# Mutating a minibinder against NedR

The target is the putative transcriptional regulatory protein NedR from an unclassified Arthrobacter.

Target sequence: MDVRQALESGLIGSSMDVMTAEQLALIEEAVKRMEELAASGENFVAADAEFHRRLFEPLNNELLINLMGVFWKVYRKIHVEIGSDNEDLVATAAMHRSIYTAVATGDKLAAAELLNRHFDGIRRRISEAVAV

Starting binder sequence: SEEIRRYLKEILENILYFLVEFEEAGDEEEIEEVFEEFDGFSDDELEQLIEMLERIAEENPELAYLAYRLIRYLRRILRRRRQ

Predicted complex (target, then binder):
């Protein structure tokens, strides 16, 4: 039984229930920034962090936002270089676009599934980096 | 809510698994840098984290050592603020 999937489905859906159009637009701004940087072959660590923070900001939980910030800093310490070529960056930005699109269209199940897939990829990279 | 609390606990467990790997690799500087990220948390946030870390340590023996190291660090922050 996958407790993580059930939890994440509830959490992103709860955020979507209270999300304003202004908050949604801010999420897309982070995605657009990632897409621009990916097209230039440039790292988008800051935009990535903003994307994740903005997704859950509608819940108005300061501890959640602050702890997510710590998690993303740990991730950056491990992930010394994200993707060594443009395809990795472009694919990563496209994943964020897909999450945003599910959120923007109100598709809670798709948003949760895409976030789970994204999060599983992060956990794998952390495990691989530290194991060396 | 209970949903948010579960997500918070999962995030914290992931951070602890990462810290265990650093401890096993002898990377004490990295552990300390992660601990320092908590310096800016409010007293209420620190108290909630301590409670969650105690539950995590009870449920996950492999995380207990680092969980209690972090609890000690967070308690030290609270003590310094009260002096």
């Amino acid at each position: 039984m996958d407790v993580r999937q059930a939890l994440e489905s509830g959490l992103i859906g709860s955020s979507m229930d209270v999300m304003t159009a202004e908050q949604l637009a801010l999420i897309e701004e982070a995605v657009k920034r990632m897409e621009e940087l990916a097209a230039s072959g440039e790292n988008f660590v800051a935009a990535d962090a903003e994307f994740h923070r903005r997704l859950f900001e509608p819940l108005n939980n300061e501890l959640l936002i602050n702890l997510m910030g710590v998690f993303w800093k740990v991730y950056r310490k491990i992930h010394v270089e994200i993707g060594s070529d443009n395809e990795d960056l472009v694919a990563t930005a496209a994943m964020h676009r897909s999450i945003y699109t599910a959120v923007a269209t109100g598709d809670k199940l798709a948003a949760a599934e895409l976030l789970n897939r994204h999060f599983d990829g992060i956990r794998r990279r952390i495990s691989e980096a530290v194991a060396v | 809510s209970e949903e948010i609390r579960r997500y918070l606990k999962e995030i914290l467990e992931n951070i602890l698994y990462f810290l265990v790997e650093f401890e096993e690799a002898g990377d004490e500087e990295e552990i300390e840098e992660v601990f320092e990220e908590f310096d800016g948390f409010s007293d209420d946030e620190l108290e909630q984290l301590i409670e969650m870390l105690e539950r995590i340590a009870e449920e996950n023996p492999e995380l207990a050592y680092l969980a209690y190291r972090l609890i000690r660090y967070l308690r030290r922050i609270l003590r310094r603020r009260r002096q």

All structures and binding effects here come from computational prediction, not measurement.

## Trial 1: R6F, I15W and L49R

The starting binder is the first parent, the design to beat. Its R6 touches target L7, I15 sits against target L67, V70 and F71, and L49 meets target L63 and L67. Together, the mutations are predicted to be strongly unfavorable for binding, and the parent stays.

No reliable binding pose emerges, so contacts cannot explain the loss. Bulky tryptophan and charged arginine may both fit poorly on this hydrophobic patch.

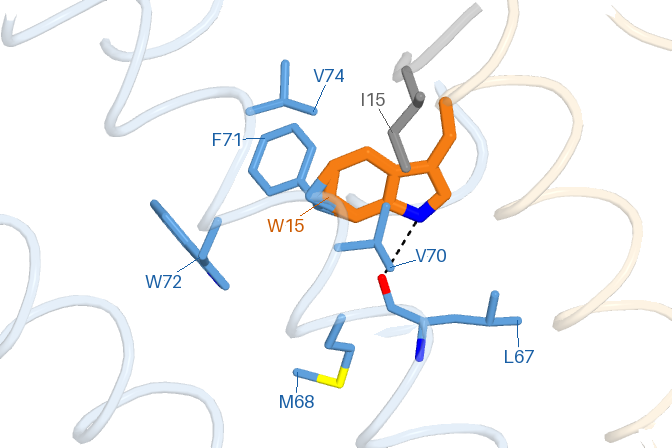
Binder I15W near target L67, V70 and F71, with the old side chain gray, the new one orange and target residues blue. Throughout, dashed lines are the polar contacts of just the one model drawn; the text follows the consensus of the predictions, so the two can differ.

## Trial 2: F38K and L49V

Binder F38, on helix 2, covers target L67 and V70, while L49, on helix 3, covers target L63 and L67. With these mutations, the target is expected to find the binder a looser partner, so neither is kept.

K38 finds no lasting contact, V49 only grazes the two leucines, and the binder shifts position. Both changes probably strip hydrophobic cover from target L67.

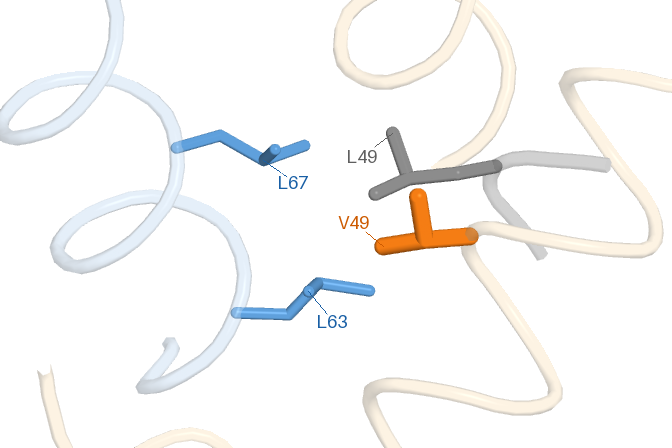
Binder L49V beside target L63 and L67.

## Trial 3: I11R, I15L and F18M

Along binder helix 1, I11 touches target L67 and F71, I15 touches those and V70, and F18 meets target V74, I78 and I126. The variant's predicted association is on par with that of the parent, which stays.

R11 reaches target F119 but lies near the like-charged R123. L15 moves to target V70 and V74, and M18 adds target F71 and Y75. Gains and losses may cancel.

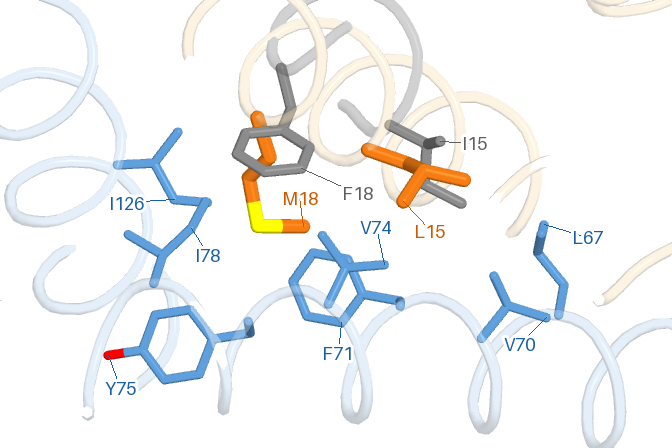
Binder F18M and I15L among target V70, F71, V74, Y75, I78 and I126.

## Trial 4: F22K and F41L

Binder F22 has no stable contact, whereas F41, in a loop, spreads over target L63, N66, L67 and V70. This variant is modelled as a weaker binder than the parent and is dropped.

K22 forms a salt bridge with target E81, but L41 retains only target N66. The new charge pair probably cannot repay the loss of the ring's broad packing.

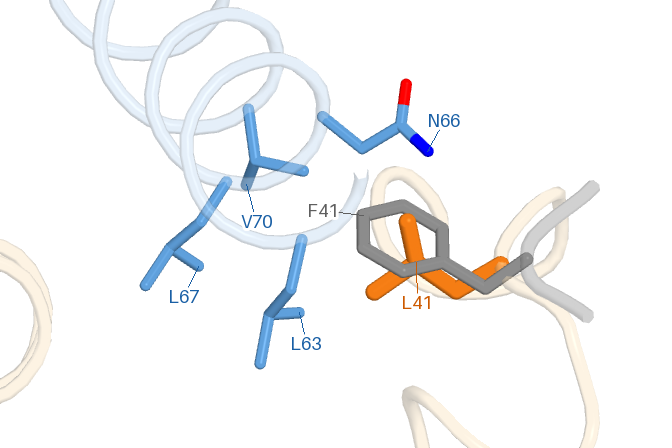
Binder F41L with target L63, N66, L67 and V70.

## Trial 5: Y7A, E10M and F41Y

Binder Y7 lies against target E8, L11 and L64, E10 pairs with target R4, and F41 covers the patch around target L67. The combination is computed to be neutral for binding and is not adopted.

A7 makes only glancing contact, while M10 trades the salt bridge for target V3 and removes a charge near target E8. Y41 touches target L63 and hydrogen-bonds to the N66 backbone. These exchanges may balance out.

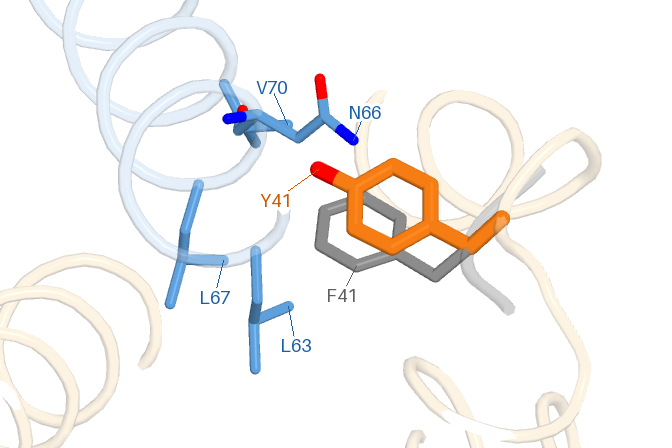
Binder F41Y with target L63, N66, L67 and V70.

## Trial 6: Y17L, F18M and E21I

Late in binder helix 1, Y17 has no lasting contact, F18 touches target V74, I78 and I126, and E21 touches target V130. The target is predicted to find this variant a tighter partner, and it becomes the parent.

L17 engages target I126 and V130, M18 adds target F71 and Y75, and I21 spans target I78, A129 and V130. Nonpolar side chains likely suit this hydrophobic surface better than a hydroxyl or carboxylate. No single mutation can take the credit, and F18M also appeared in the neutral trial 3.

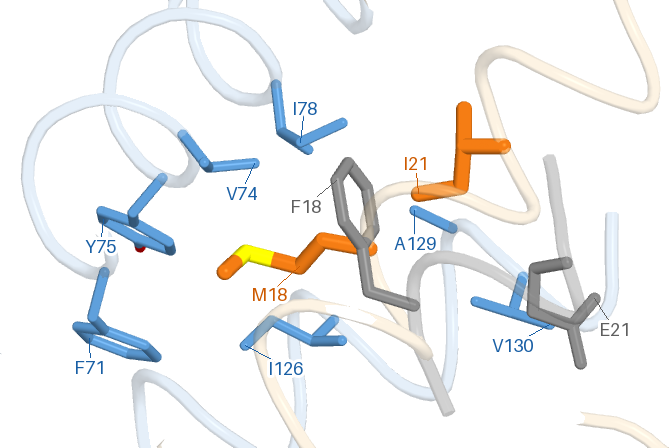
Binder F18M and E21I against target F71, Y75, I78, I126, A129 and V130.

## Trial 7: N14L and E33R

Binder N14 touches target F71, and E33 forms a salt bridge with target K77. The variant's modelled association is favored over the parent's, so both mutations are carried forward.

L14 rests on target F71, R123 and I126, while R33 only brushes target K77. Leucine plausibly extends the hydrophobic stripe along helix 1, outweighing the lost salt bridge, although neither mutation is tested alone.

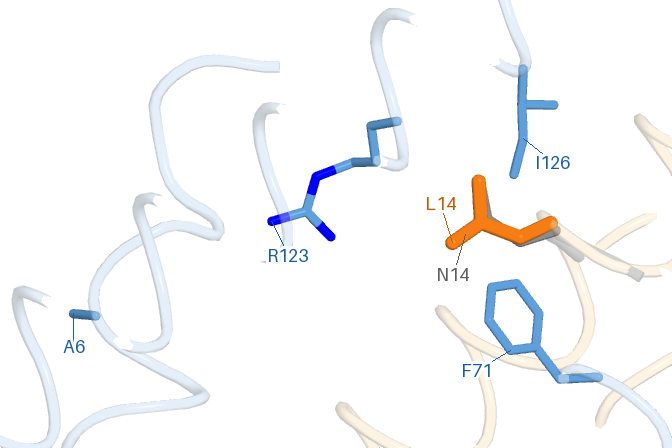
Binder N14L beside target F71, R123 and I126.

## Trial 8: I11T, L12D and F38I

Binder I11, L12 and F38 all touch target L67, with I11 also reaching target F71 and F38 target V70. The variant is predicted to be a much weaker binder than the parent and is discarded.

It cannot be placed reliably on the target, leaving no contacts to interpret. Burying aspartate against a leucine is one likely cost, and the two smaller side chains may add to it.

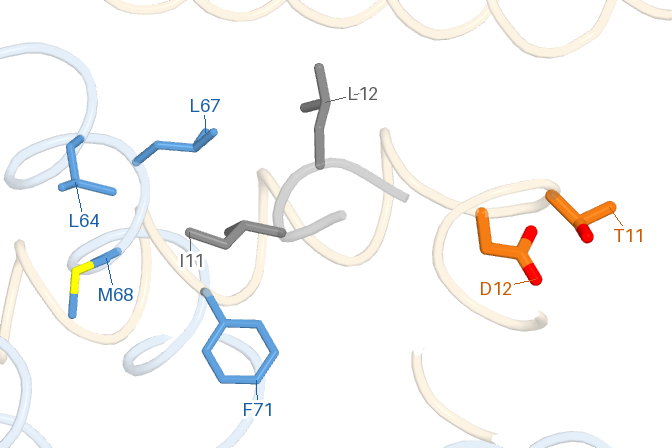
Binder L12D and I11T, laid onto the parent's pose, near target L64, L67, M68 and F71.

## Trial 9: E3M and I15V

Binder E3 touches target G10, and I15 contacts target L67, V70 and F71. The pair is predicted to be neutral for binding, and the parent stays.

M3 still meets target G10, while V15 keeps only target F71. Position 15 seems to tolerate a smaller aliphatic residue, perhaps because its neighbors cover the same patch.

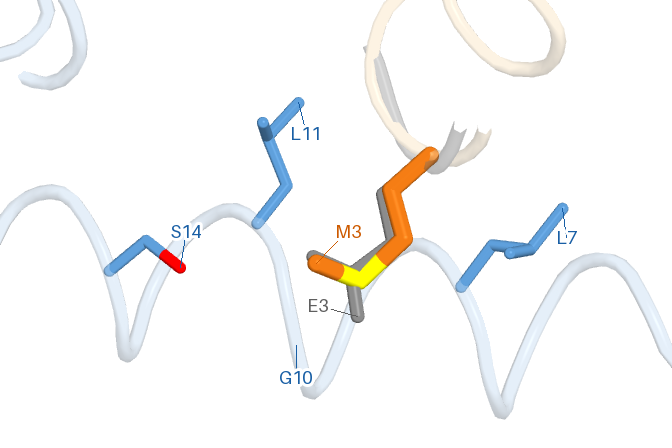
Binder E3M near target L7, G10, L11 and S14.

## Trial 10: V20M and V34I

Binder V20 skims target V130, and V34 rests on target V74. The target is expected to find this variant an essentially unchanged partner, so it is not adopted.

M20 and I34 repeat the old contacts. Extra bulk apparently adds little when it reaches no new surface.

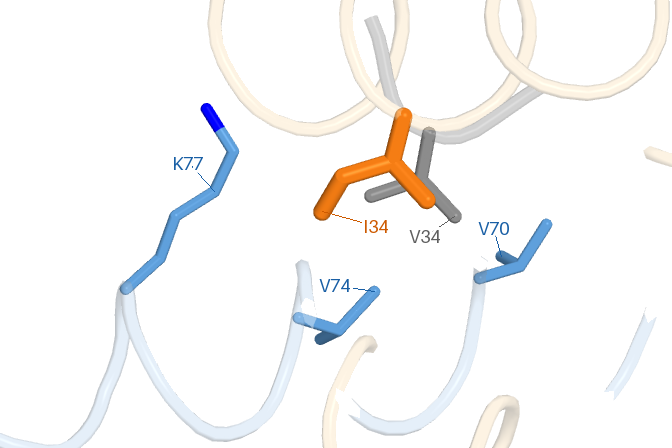
Binder V34I with target V70, V74 and K77.

## Trial 11: R6L, F38W and F41N

Binder R6 has no stable contact in this parent. F38 and F41 share target L67 and V70, and F41 also covers target L63 and N66. The variant's predicted association is heavily disfavored relative to the parent's, and it is dropped.

L6 reaches target A6, but W38 lies on target N66, V70 and K73, and N41 disengages. Binder E45 also loses its hydrogen bonds to the target. Taking both rings off target L67 is the likely problem.

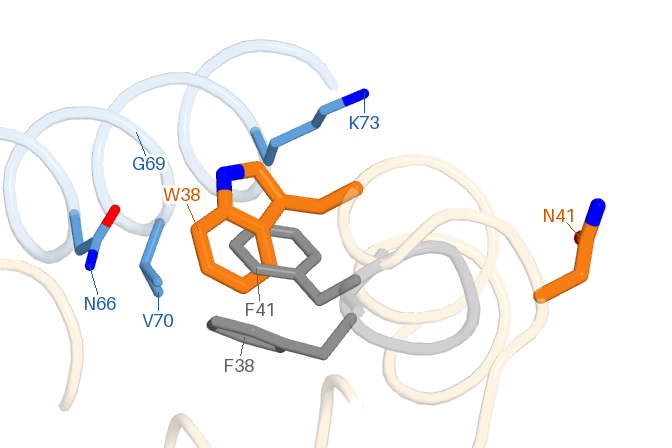
Binder F38W and F41N near target N66, V70 and K73, with the parent laid onto the new pose.

## Trial 12: R6Y, L12N and E37D

Binder R6 has no regular partner, L12 touches target L67, and E37 lies on target V70 while forming a salt bridge with K73. This variant is computed to bind far more weakly than the parent, which stays.

No dependable pose is found, so the cause is uncertain. As in trial 8, a polar residue replaces L12, and the shorter D37 might also struggle to reach target K73.

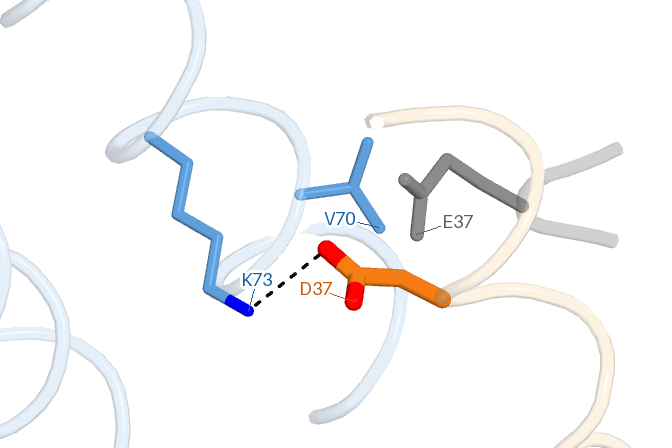
Binder E37D beside target V70 and K73.

## Trial 13: E3R and L49I

Binder E3 meets target G10, and L49 touches target L63 and L67. These mutations are modelled as neutral for binding and are not kept.

R3 adds target L7, while I49 holds only target L63. Position 3 seems to accept a charge reversal, and isoleucine probably preserves enough hydrophobic bulk at 49.

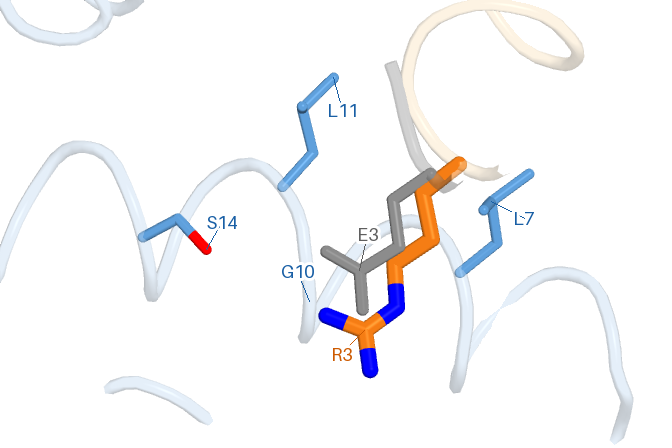
Binder E3R near target L7 and G10.

## Trial 14: E3M and E45M

Binder E3 touches target G10, while E45 rests on target L63 and hydrogen-bonds to its backbone and to target N66. The target is predicted to hold this variant about as tightly as the parent, which stays.

M3 contacts target L7, G10 and L11, and M45 lies along target E62, L63 and N66. Added packing may compensate for the missing hydrogen bonds.

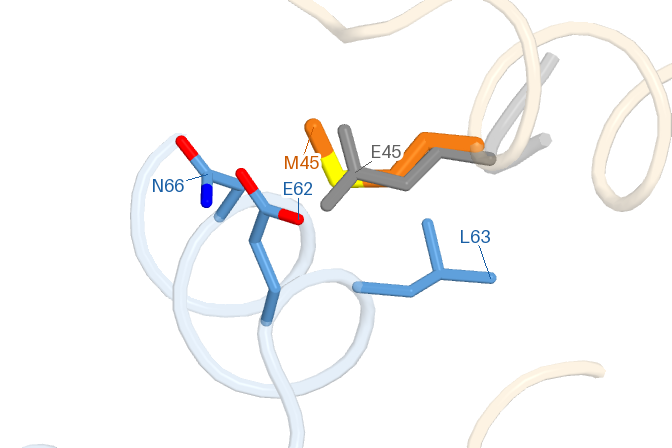
Binder E45M against target E62, L63 and N66.

## Trial 15: E3K, F38E and L49K

Binder E3 sits by target G10, F38 on target L67 and V70, and L49 on target L63 and L67. The variant's computed association is strongly disfavored relative to the parent's, and it is rejected.

The binder shifts: K3 hydrogen-bonds to target S14, E38 loses contact, and K49 ends up on target V70. Charges at 38 and 49 probably resist burial against the leucines, since nothing there replaces the water they must shed.

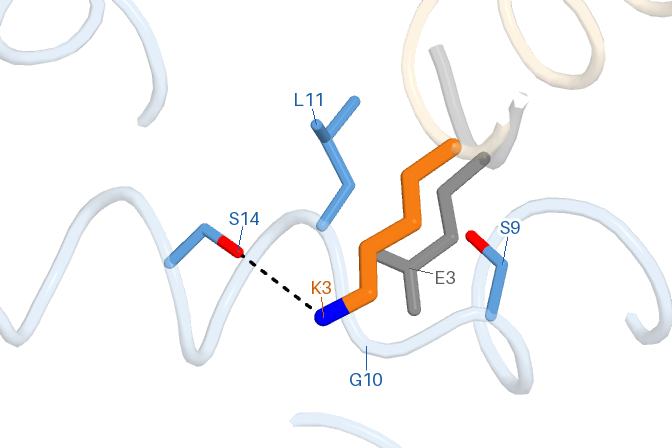
Binder E3K near target S9 and S14.

## Trial 16: L14V and M18L

Binder L14 touches target F71, R123 and I126, and M18 nestles among target F71, V74, Y75, I78 and I126. The variant is predicted to be a weaker binder than the parent and is set aside.

L18 keeps all of methionine's partners, but V14 reaches only target F71. Binder I11 also loses target F71, and L17 loses target I126. This pattern points toward the shortened side chain at 14, without isolating it.

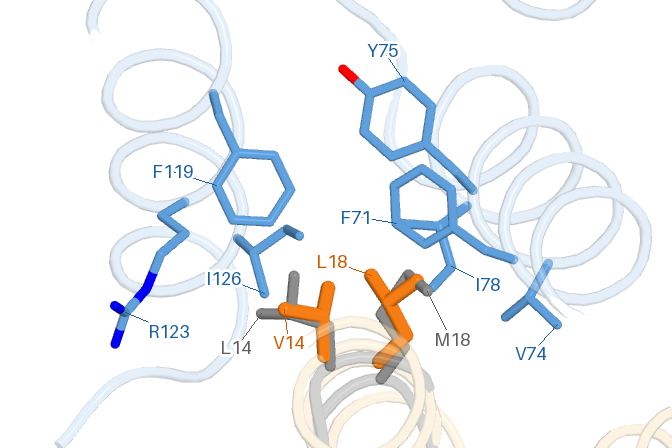
Binder M18L and L14V among target F71, V74, Y75, I78, R123 and I126.

## Trial 17: Y7H, L14A and L49F

Binder Y7 contacts target L11, L64 and F119, L14 spans target F71, R123 and I126, and L49 meets target L63 and L67. The set is modelled as unfavorable for binding, so the parent stays.

H7 keeps only target L11, and A14 only target F71. F49 retains both leucines, though binder E45 loses its hydrogen bonds to the target. Lost reach at 14 again seems a plausible contributor.

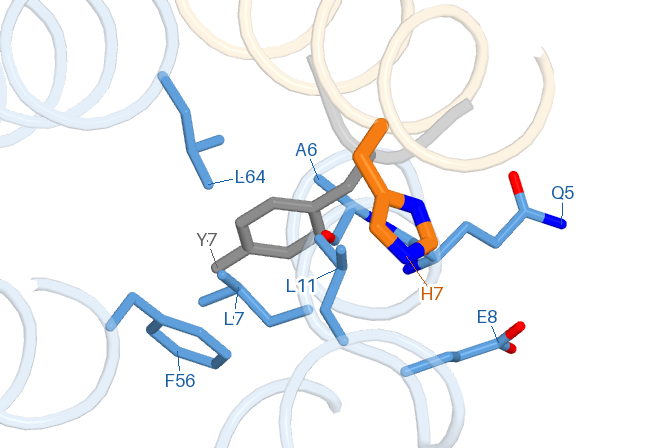
Binder Y7H near target L11, F56 and L64.

## Trial 18: E24L and E30D

Binder E24 grazes target V130, and E30 lies against target K77 in a salt bridge. The target is expected to find this variant a similar partner, and it is not adopted.

L24 remains peripheral. D30 keeps the salt bridge, though it sits near the like-charged target E81. Preserving the charge pair may be enough here.

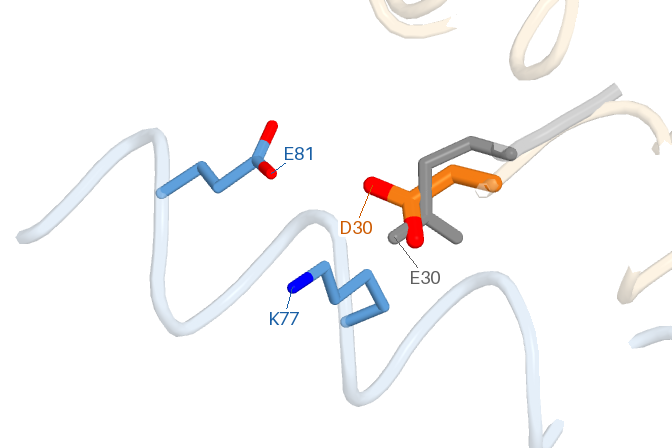
Binder E30D with target K77 and E81.

## Trial 19: E3D, I21V and E24S

Binder E3 touches target G10, I21 covers target I78, A129 and V130, and E24 brushes target V130. Predicted association is on par with that of the parent, which stays.

D3 only skims target L7 and S24 makes no lasting contact, but V21 keeps isoleucine's partners. The hydrophobic contact survives, and the edge positions seem to matter little.

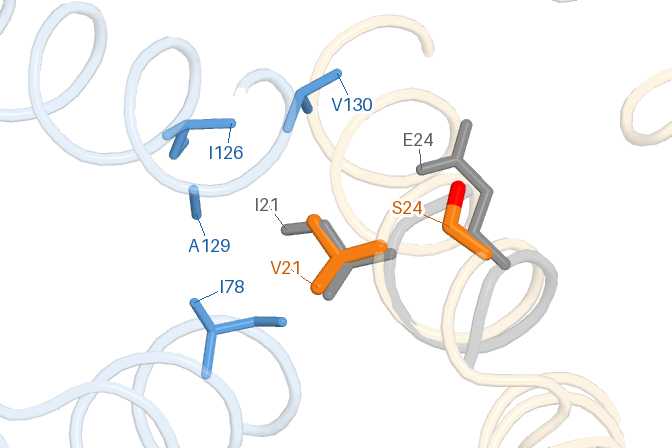
Binder I21V and E24S near target I78, A129 and V130.

## What NedR wants from a binder

The best design by prediction is the parent from trial 7, which carries N14L, Y17L, F18M, E21I and E33R.

Final binder sequence: SEEIRRYLKEILELILLMLVIFEEAGDEEEIERVFEEFDGFSDDELEQLIEMLERIAEENPELAYLAYRLIRYLRRILRRRRQ

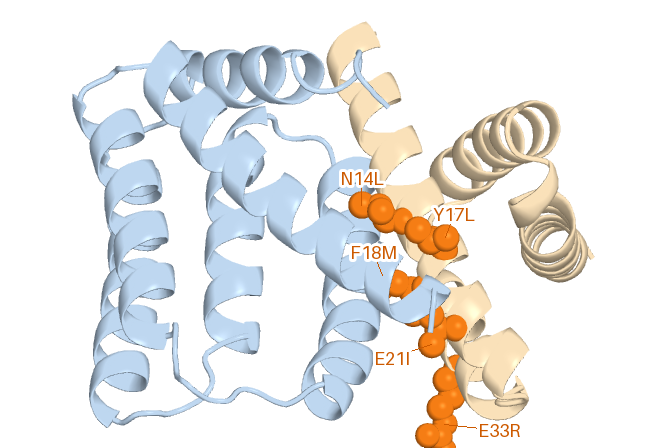
The final complex, with the target pale blue, the binder pale orange and side chains that differ from the start as orange spheres.

The predictions favor continuous nonpolar cover over adjoining target patches. Target L63, L64, L67 and V70 are covered by binder L8, I11, L12, I15, F38, F41 and L49. The favored choices are leucine at 12, a modest aliphatic residue at 15, phenylalanine at 38, an aromatic ring at 41, and leucine or isoleucine at 49.

Target F71, V74, Y75, I78, I126 and V130 take binder L14, L17, M18 and I21, and both predicted gains add packing here. Position 14 appears to need leucine's reach, while 21 also accepts valine.

At the rim, the favored design keeps acidic residues at binder 30 and 37, opposite target K77 and K73. Binder positions 3, 20, 24 and 45 accept substitutions with little predicted effect.

The predictions argue against charged or polar residues at binder 12, 38 and 49, tryptophan at 15 or 38, losing the ring at 41, and shortening 14. Because every trial combines mutations, each of these preferences remains an inference.